Researcher: The surface this nanobody covers spans strands, loops and a helical stretch of an MmcQ/YjbR family DNA-binding protein from Rhizobiaceae.

The target sequence is MTHDEFAALALSLPGAVESAHFGTRDFRAPRIFATLPAPNRAALNFLPDQQALMGEVYGALFAAIPNKWGTRGWTHLHLKDCPHDVAESALTMAWKNVQPR

The starting nanobody is EVQLQASGGGLVQPGGSLRLSCAASGISFRYFAVSWYRQAPGKQREVVATIWDDGSTDYQDSVEGRFTISRDMAKNTVYLQMNSLKPEDTAVYFCNAESLYSDELDYWGQGTQVTVSS

Modeller: Numbering is sequential along each chain, not by an antibody scheme. Changes are always in the nanobody, and the partners they touch belong to the target. All structures and binding effects here are calculated estimates, which only experiments could confirm. Each variant is compared with the reference, the best design so far.

Researcher: What about Asp53→Arg in CDR2 with Leu105→Glu in CDR3? Asp53 rests against the target's Trp69, and Leu105 against its Phe22.

Modeller: Computed binding goes down. Arg53 keeps Trp69 but sits near the target's Arg28, while Glu105 has no lasting partner. Charge repulsion and the lost hydrophobic contact may both contribute.

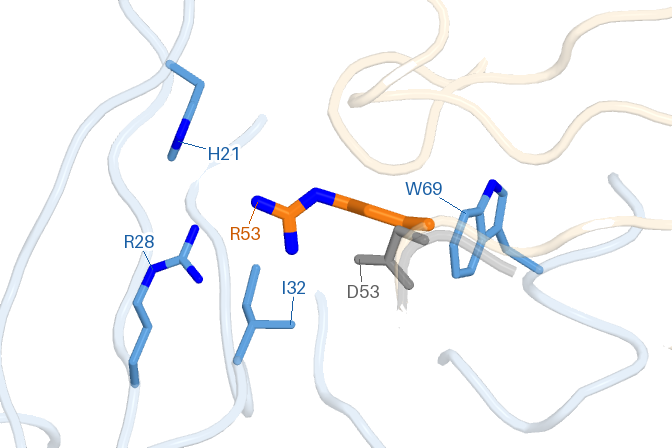
Asp53→Arg near the target's Arg28 and Trp69, with the old side chain gray, the new one orange and target residues blue. In every panel, a dashed line is a polar contact in that particular model; the text follows the consensus of the predictions, so the two can differ.

Researcher: Phe32 in CDR1 and Leu105 both touch Phe22. How do Phe32→Tyr and Leu105→Phe fare?

Modeller: Predicted affinity falls. Tyr32 still meets Phe22, but Phe105 does not, so a rigid ring may fit poorly there.

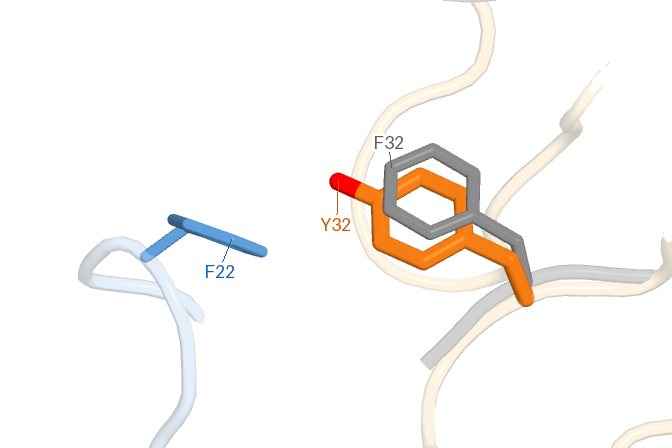
Phe32→Tyr beside the target's Phe22.

Researcher: Consider Tyr31→Ala, Phe32→Leu and Tyr101→Leu. All three rings touch Phe22. Tyr31 also meets His21, while Tyr101 in CDR3 spreads from His21 to the target's Thr35 and hydrogen-bonds to its Arg28.

Modeller: Together they lower computed binding. Ala31 and Leu32 only graze Trp69, Leu101 covers less, and Leu105 leaves Phe22 too. Uncovering that aromatic patch is a plausible cost.

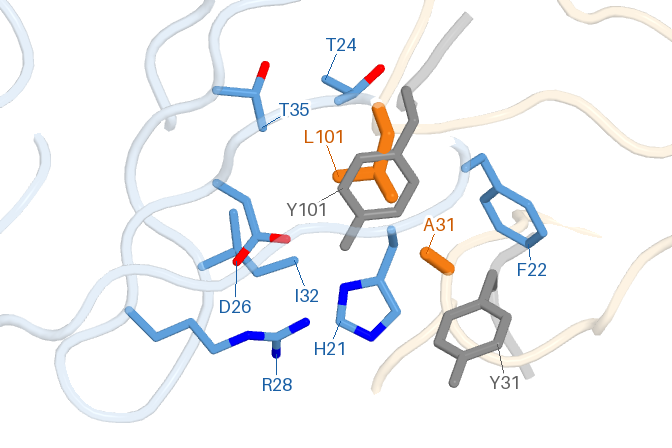
Tyr101→Leu and Tyr31→Ala with the target's His21, Phe22, Thr24 and Asp26.

Researcher: And Trp52→Phe, Ser56→Tyr and Leu105→Met? In CDR2, Trp52 lies against Lys68, Trp69 and Arg72, and Ser56 hydrogen-bonds to Arg72. Leu105 touches Phe22.

Modeller: Predicted affinity rises, and this becomes the reference. Phe52 and Met105 keep the same partners, and Tyr56 lies against Arg72. Lys68 trades hydrogen bonds with the nanobody's Ser35 and Asn96 for one with framework Tyr37. The smaller ring may let Lys68 settle differently, while tyrosine offers arginine a flat face, but no change is isolated.

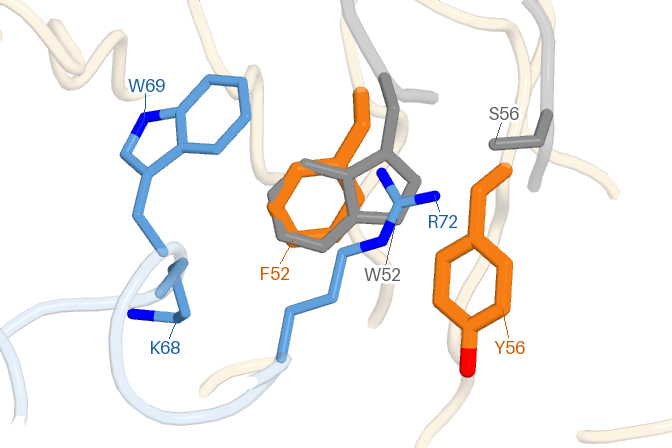
Trp52→Phe and Ser56→Tyr with the target's Lys68, Trp69 and Arg72.

Researcher: Take Phe52→Leu, Glu98→Leu and Ser99→Trp. Phe52 covers those three helical residues. In CDR3, Glu98 touches Asn67 and hydrogen-bonds to Lys68's backbone and Trp69, while Ser99 brushes Asn67 and Trp69.

Modeller: Computed binding goes down sharply, and no reliable arrangement of the complex emerges. Losing a ring and a polar anchor while adding bulk could explain it.

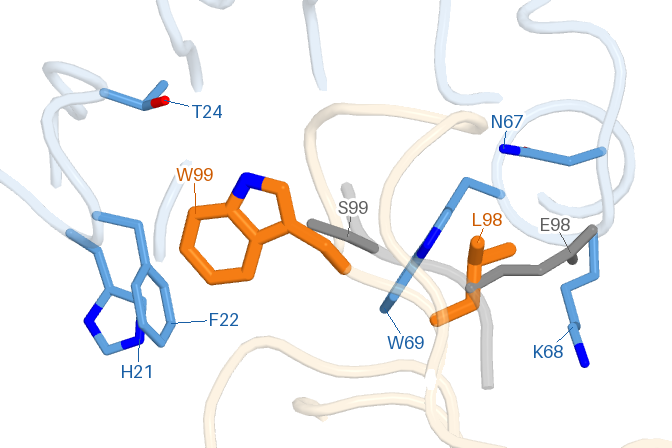
Glu98→Leu and Ser99→Trp near the target's Asn67, Lys68 and Trp69.

Researcher: What happens with Thr50→Asp, Ser99→His and Tyr101→Gln? Thr50 in CDR2 grazes Lys68, Ser99 makes only light contact, and Tyr101 has its broad footprint, now hydrogen-bonded to Asp26.

Modeller: There is a large fall in predicted affinity. Asp50 gains no salt bridge, His99 meets Phe22, and Gln101 touches only the target's Thr35 and Pro37. CDR3 seems displaced from the surface it covered.

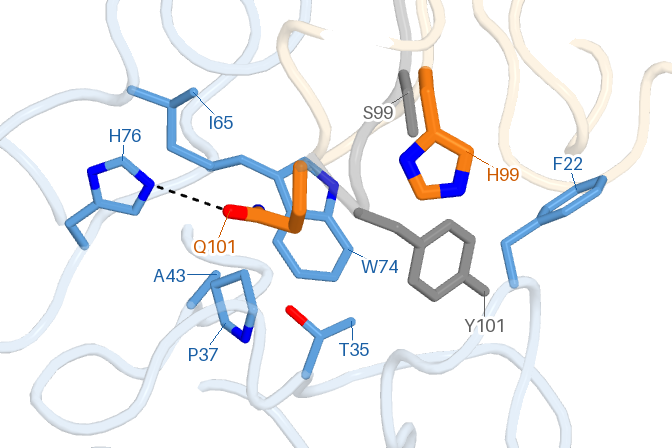
Tyr101→Gln and Ser99→His with the target's Phe22, Thr35 and Pro37.

Researcher: How about Ser35→Asp in CDR1 with Phe52→Gln? Ser35 skims Lys68, and Phe52 contacts Lys68, Trp69 and Arg72.

Modeller: Predicted affinity falls steeply, with the binding mode left uncertain. Glutamine probably cannot replace the ring, and aspartate may be costly to bury.

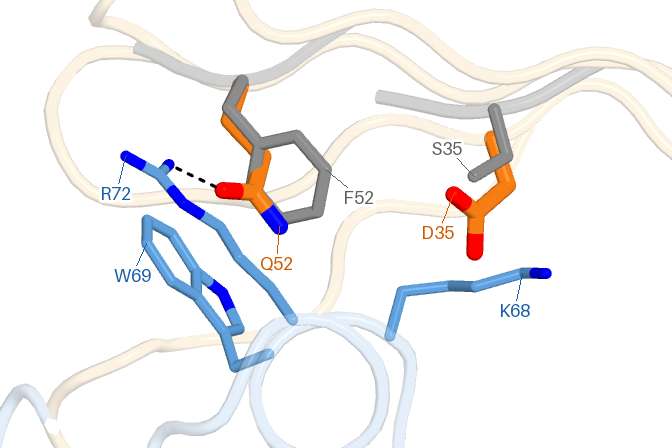
Phe52→Gln and Ser35→Asp near the target's Lys68, Trp69 and Arg72.

Researcher: Tyr56 leans on Arg72, and Met105 on Phe22. What do Tyr56→Gly and Met105→Leu do?

Modeller: They bring computed binding down. Leu105 keeps Phe22, but Gly56 hardly reaches Arg72, which points to the missing ring as the likelier cause.

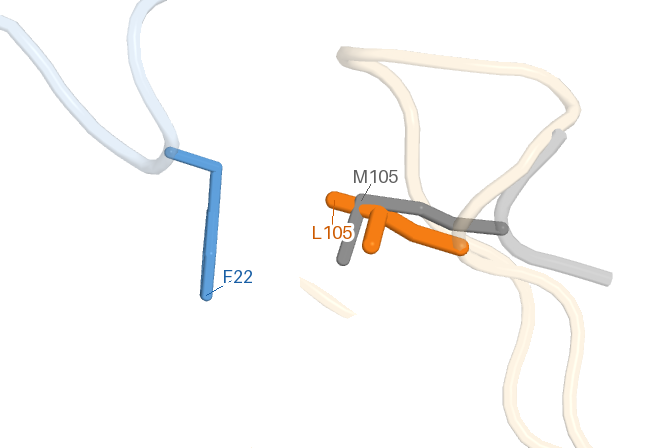
Met105→Leu beside the target's Phe22.

Researcher: Then Tyr31→Phe, Phe52→Trp and Met105→Leu? Tyr31 hydrogen-bonds to His21 and, like Met105, touches Phe22. Phe52 sits on the helix.

Modeller: This variant's predicted affinity falls. All three keep their packing partners, but the hydrogen bond to His21 goes, and Lys68 switches from Tyr37 back to the nanobody's Ser35. Tryptophan's bulk may drive that switch.

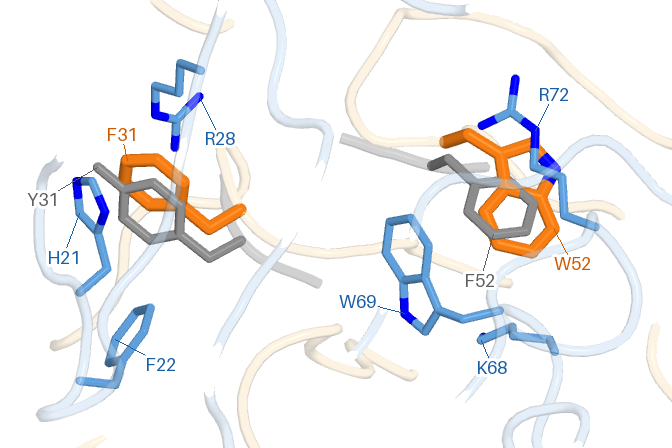
Phe52→Trp and Tyr31→Phe with the target's His21, Phe22, Lys68 and Trp69.

Researcher: What of Tyr101→Met and Asp103→Leu, both in CDR3? Tyr101 covers the strand surface and bonds to Asp26. Asp103, initially salt-bridged to Arg41, now only skirts it.

Modeller: Computed binding goes up, making this the reference. Met101 touches the target's His21, Thr24 and Thr35, and its backbone hydrogen-bonds to Thr24. Leu103 finds Pro66 and His76. Replacing an underused charge with hydrophobic contact probably helps, though the two changes cannot be separated.

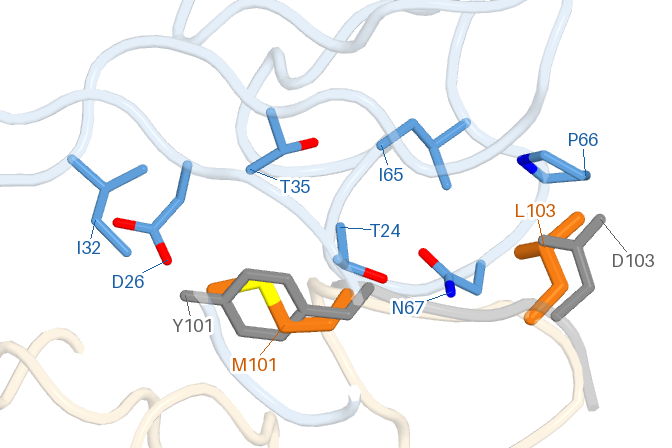
Tyr101→Met and Asp103→Leu with the target's Thr24, Thr35 and Pro66.

Researcher: Suppose Phe52→Trp comes with Met101→Tyr. Phe52 is on the helix, and Met101 on the strands around Thr24.

Modeller: Predicted affinity falls. Tyr101 spreads widely and hydrogen-bonds to His21 and Asp26. Trp52 keeps its partners, but Tyr37 loses its bond to Lys68, and Tyr56 leaves Arg72. Losses at the helix may outweigh the extra contacts.

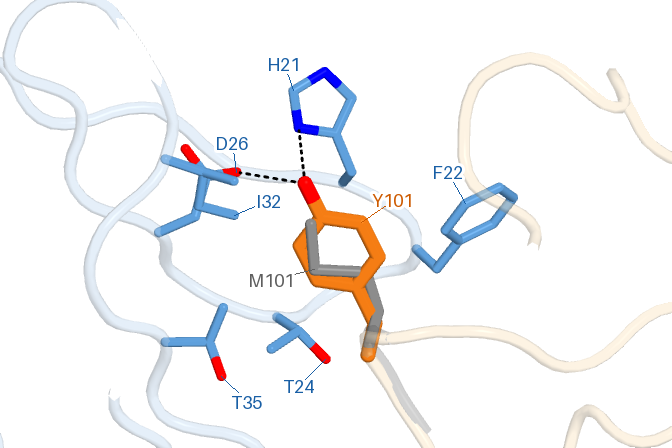
Met101→Tyr with the target's His21, Phe22, Thr24 and Asp26.

Researcher: And Tyr56→Trp with Glu98→Phe? Tyr56 meets Arg72, and Glu98 now adds a salt bridge with Lys68 to its hydrogen bonds.

Modeller: Computed binding drops a long way, and the complex has no dependable geometry. Phenylalanine can supply neither the charge nor the side-chain hydrogen bond, a likely cause, though Trp56 may contribute.

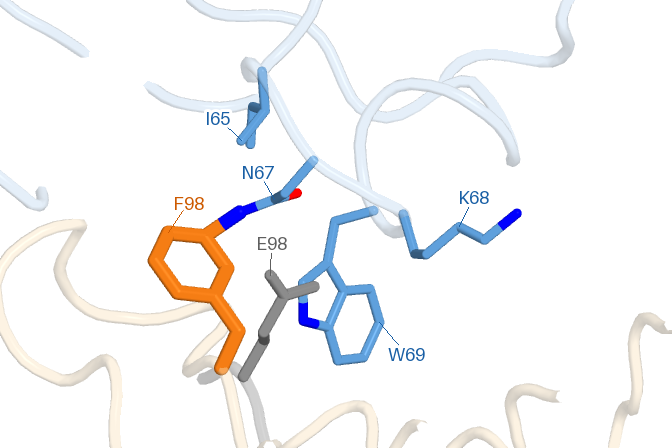
Glu98→Phe near the target's Asn67, Lys68 and Trp69.

Researcher: How do Tyr31→Phe and Ser35→Thr compare? Tyr31 now touches the target's His21 and Ile32 and hydrogen-bonds to its Arg28. Ser35 grazes Lys68.

Modeller: Predicted affinity holds about level, so the reference stays. Phe31 keeps both packing partners, and threonine remains in light contact with Lys68. The tyrosine hydroxyl appears dispensable here.

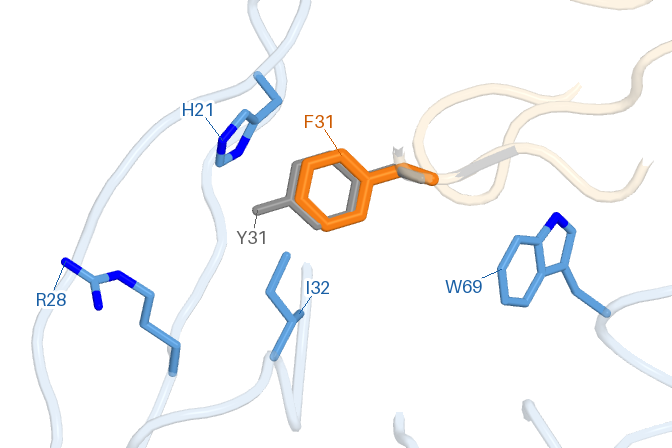
Tyr31→Phe with the target's His21, Arg28 and Ile32.

Researcher: In CDR1, Ser28 has no regular partner, and Arg30 sits near the target's Arg28. What about Ser28→Thr and Arg30→Thr?

Modeller: With these, predicted affinity rises, and both carry forward. Thr28 brushes Phe22, Thr30 brushes His21 and Phe22, and Ser99 gains a backbone hydrogen bond to Asn67. Since the threonines touch so lightly, relief of charge repulsion is a plausible reason.

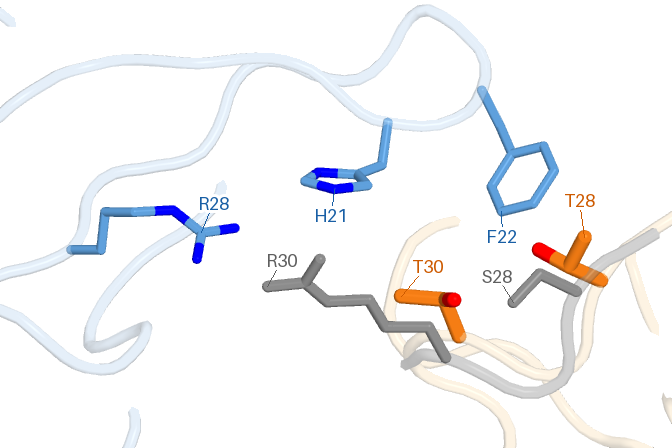
Arg30→Thr and Ser28→Thr near the target's His21, Phe22 and Arg28.

Researcher: Take Phe52→Trp with Ser99→Asn. Phe52 retains its helical partners, and Ser99 has that bond to Asn67.

Modeller: Computed binding goes down heavily. Trp52 touches the same residues, but Asn99 meets Phe22 instead of Asn67, and Met101 loses His21 and its bond to Thr24. A larger residue at 99 may dislodge CDR3.

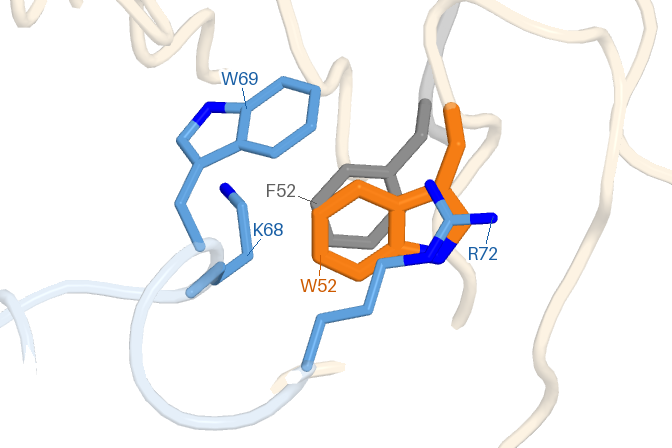
Phe52→Trp with the target's Lys68, Trp69 and Arg72.

Researcher: What follows from Ile27→Tyr in CDR1 and Tyr56→Lys? Ile27 skims Phe22, and Tyr56 rests on Arg72.

Modeller: A fall in predicted affinity. Tyr27 gains contact with Phe22, but Lys56 puts positive charge against Arg72, probably unfavorably. Ser99 also loses its bond to Asn67, and Leu103 leaves His76.

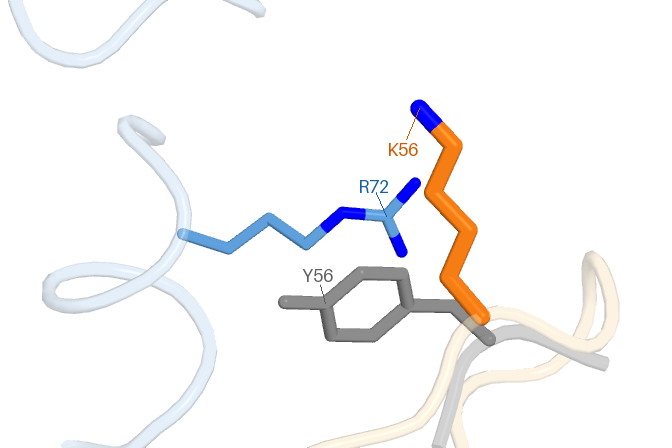
Tyr56→Lys beside the target's Arg72.

Researcher: And Tyr31→Leu, Ser35→Asp and Leu103→His? Tyr31 meets the target's His21, Arg28 and Ile32, Ser35 now sits against Lys68, and Leu103 against Pro66 and His76.

Modeller: Computed binding goes far down. Leu31 keeps His21 and Ile32, but His103 has no stable partner. Asp35 forms a salt bridge with Lys68, while Glu98 loses its own and Tyr37 lets go. The new acid may simply compete for an already satisfied lysine.

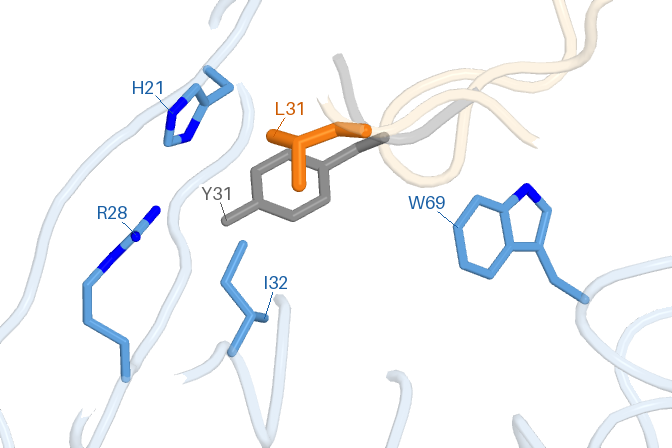
Tyr31→Leu with the target's His21, Arg28 and Ile32.

Researcher: Tyr31, Ser35 and Tyr56 contact the target's Arg28, Lys68 and Arg72, respectively. How do Tyr31→Glu, Ser35→Glu and Tyr56→Glu fare?

Modeller: Predicted affinity falls sharply, with no trustworthy placement of the nanobody. Opposite charges presumably cannot repay the loss of two rings and the cost of stripping water from acids.

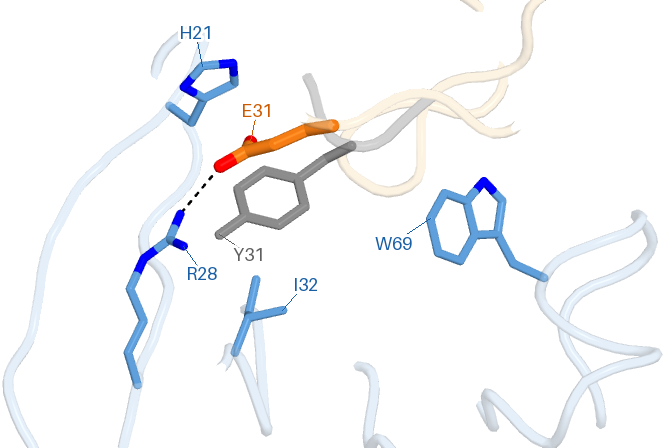
Tyr31→Glu near the target's His21, Arg28 and Ile32.

Researcher: What about Thr30→Ser, Phe32→Arg and Glu98→Leu? Thr30 grazes His21 and Phe22, Phe32 touches Phe22, and Glu98 bonds to Lys68 and Trp69.

Modeller: The drop in computed binding is large, and the structure is too uncertain to assign contacts. Every variant replacing Glu98 behaves this way, suggesting an anchor, although other changes always accompany it.

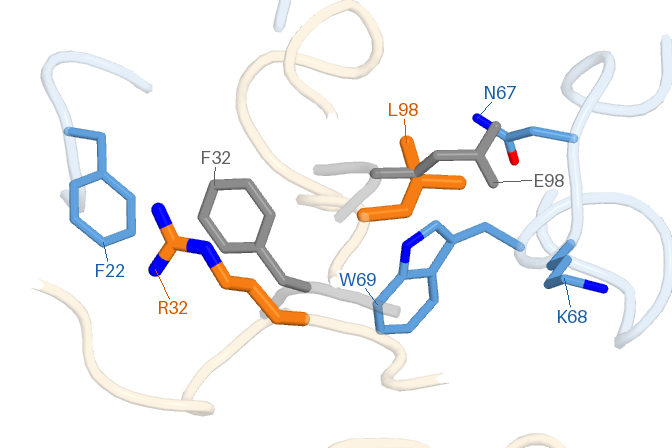
Glu98→Leu and Phe32→Arg near the target's Phe22, Lys68 and Trp69.

Researcher: Which design is best overall?

Modeller: The one carrying Ser28→Thr, Arg30→Thr, Trp52→Phe, Ser56→Tyr, Tyr101→Met, Asp103→Leu and Leu105→Met. Its predicted affinity is far above the start's, and its interface is modelled with confidence.

Its sequence is EVQLQASGGGLVQPGGSLRLSCAASGITFTYFAVSWYRQAPGKQREVVATIFDDGYTDYQDSVEGRFTISRDMAKNTVYLQMNSLKPEDTAVYFCNAESLMSLEMDYWGQGTQVTVSS

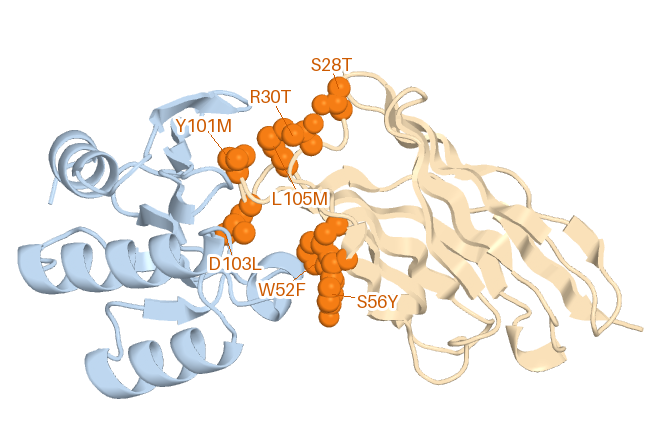
The final complex, with the target pale blue, the nanobody pale orange and side chains that differ from the start as orange spheres.

Researcher: What does this target want from a binder?

Modeller: Around the target's Lys68, Trp69 and Arg72, the predictions favor glutamate at nanobody position 98, phenylalanine at 52 and tyrosine at 56, supported by Tyr37 and Leu100, with small neutral residues at 35 and 99. Around its His21, Phe22 and Thr24, they favor aromatic rings at 31 and 32 and flexible, hydrophobic methionines at 101 and 105. Leucine at 103 suits Pro66 and His76.

They disfavor positive charge at 30, 53 or 56 near the target's arginines, extra acids beside Lys68, tryptophan at 52 and bulk at 99. Because the changes come in groups, each single-position preference remains an inference.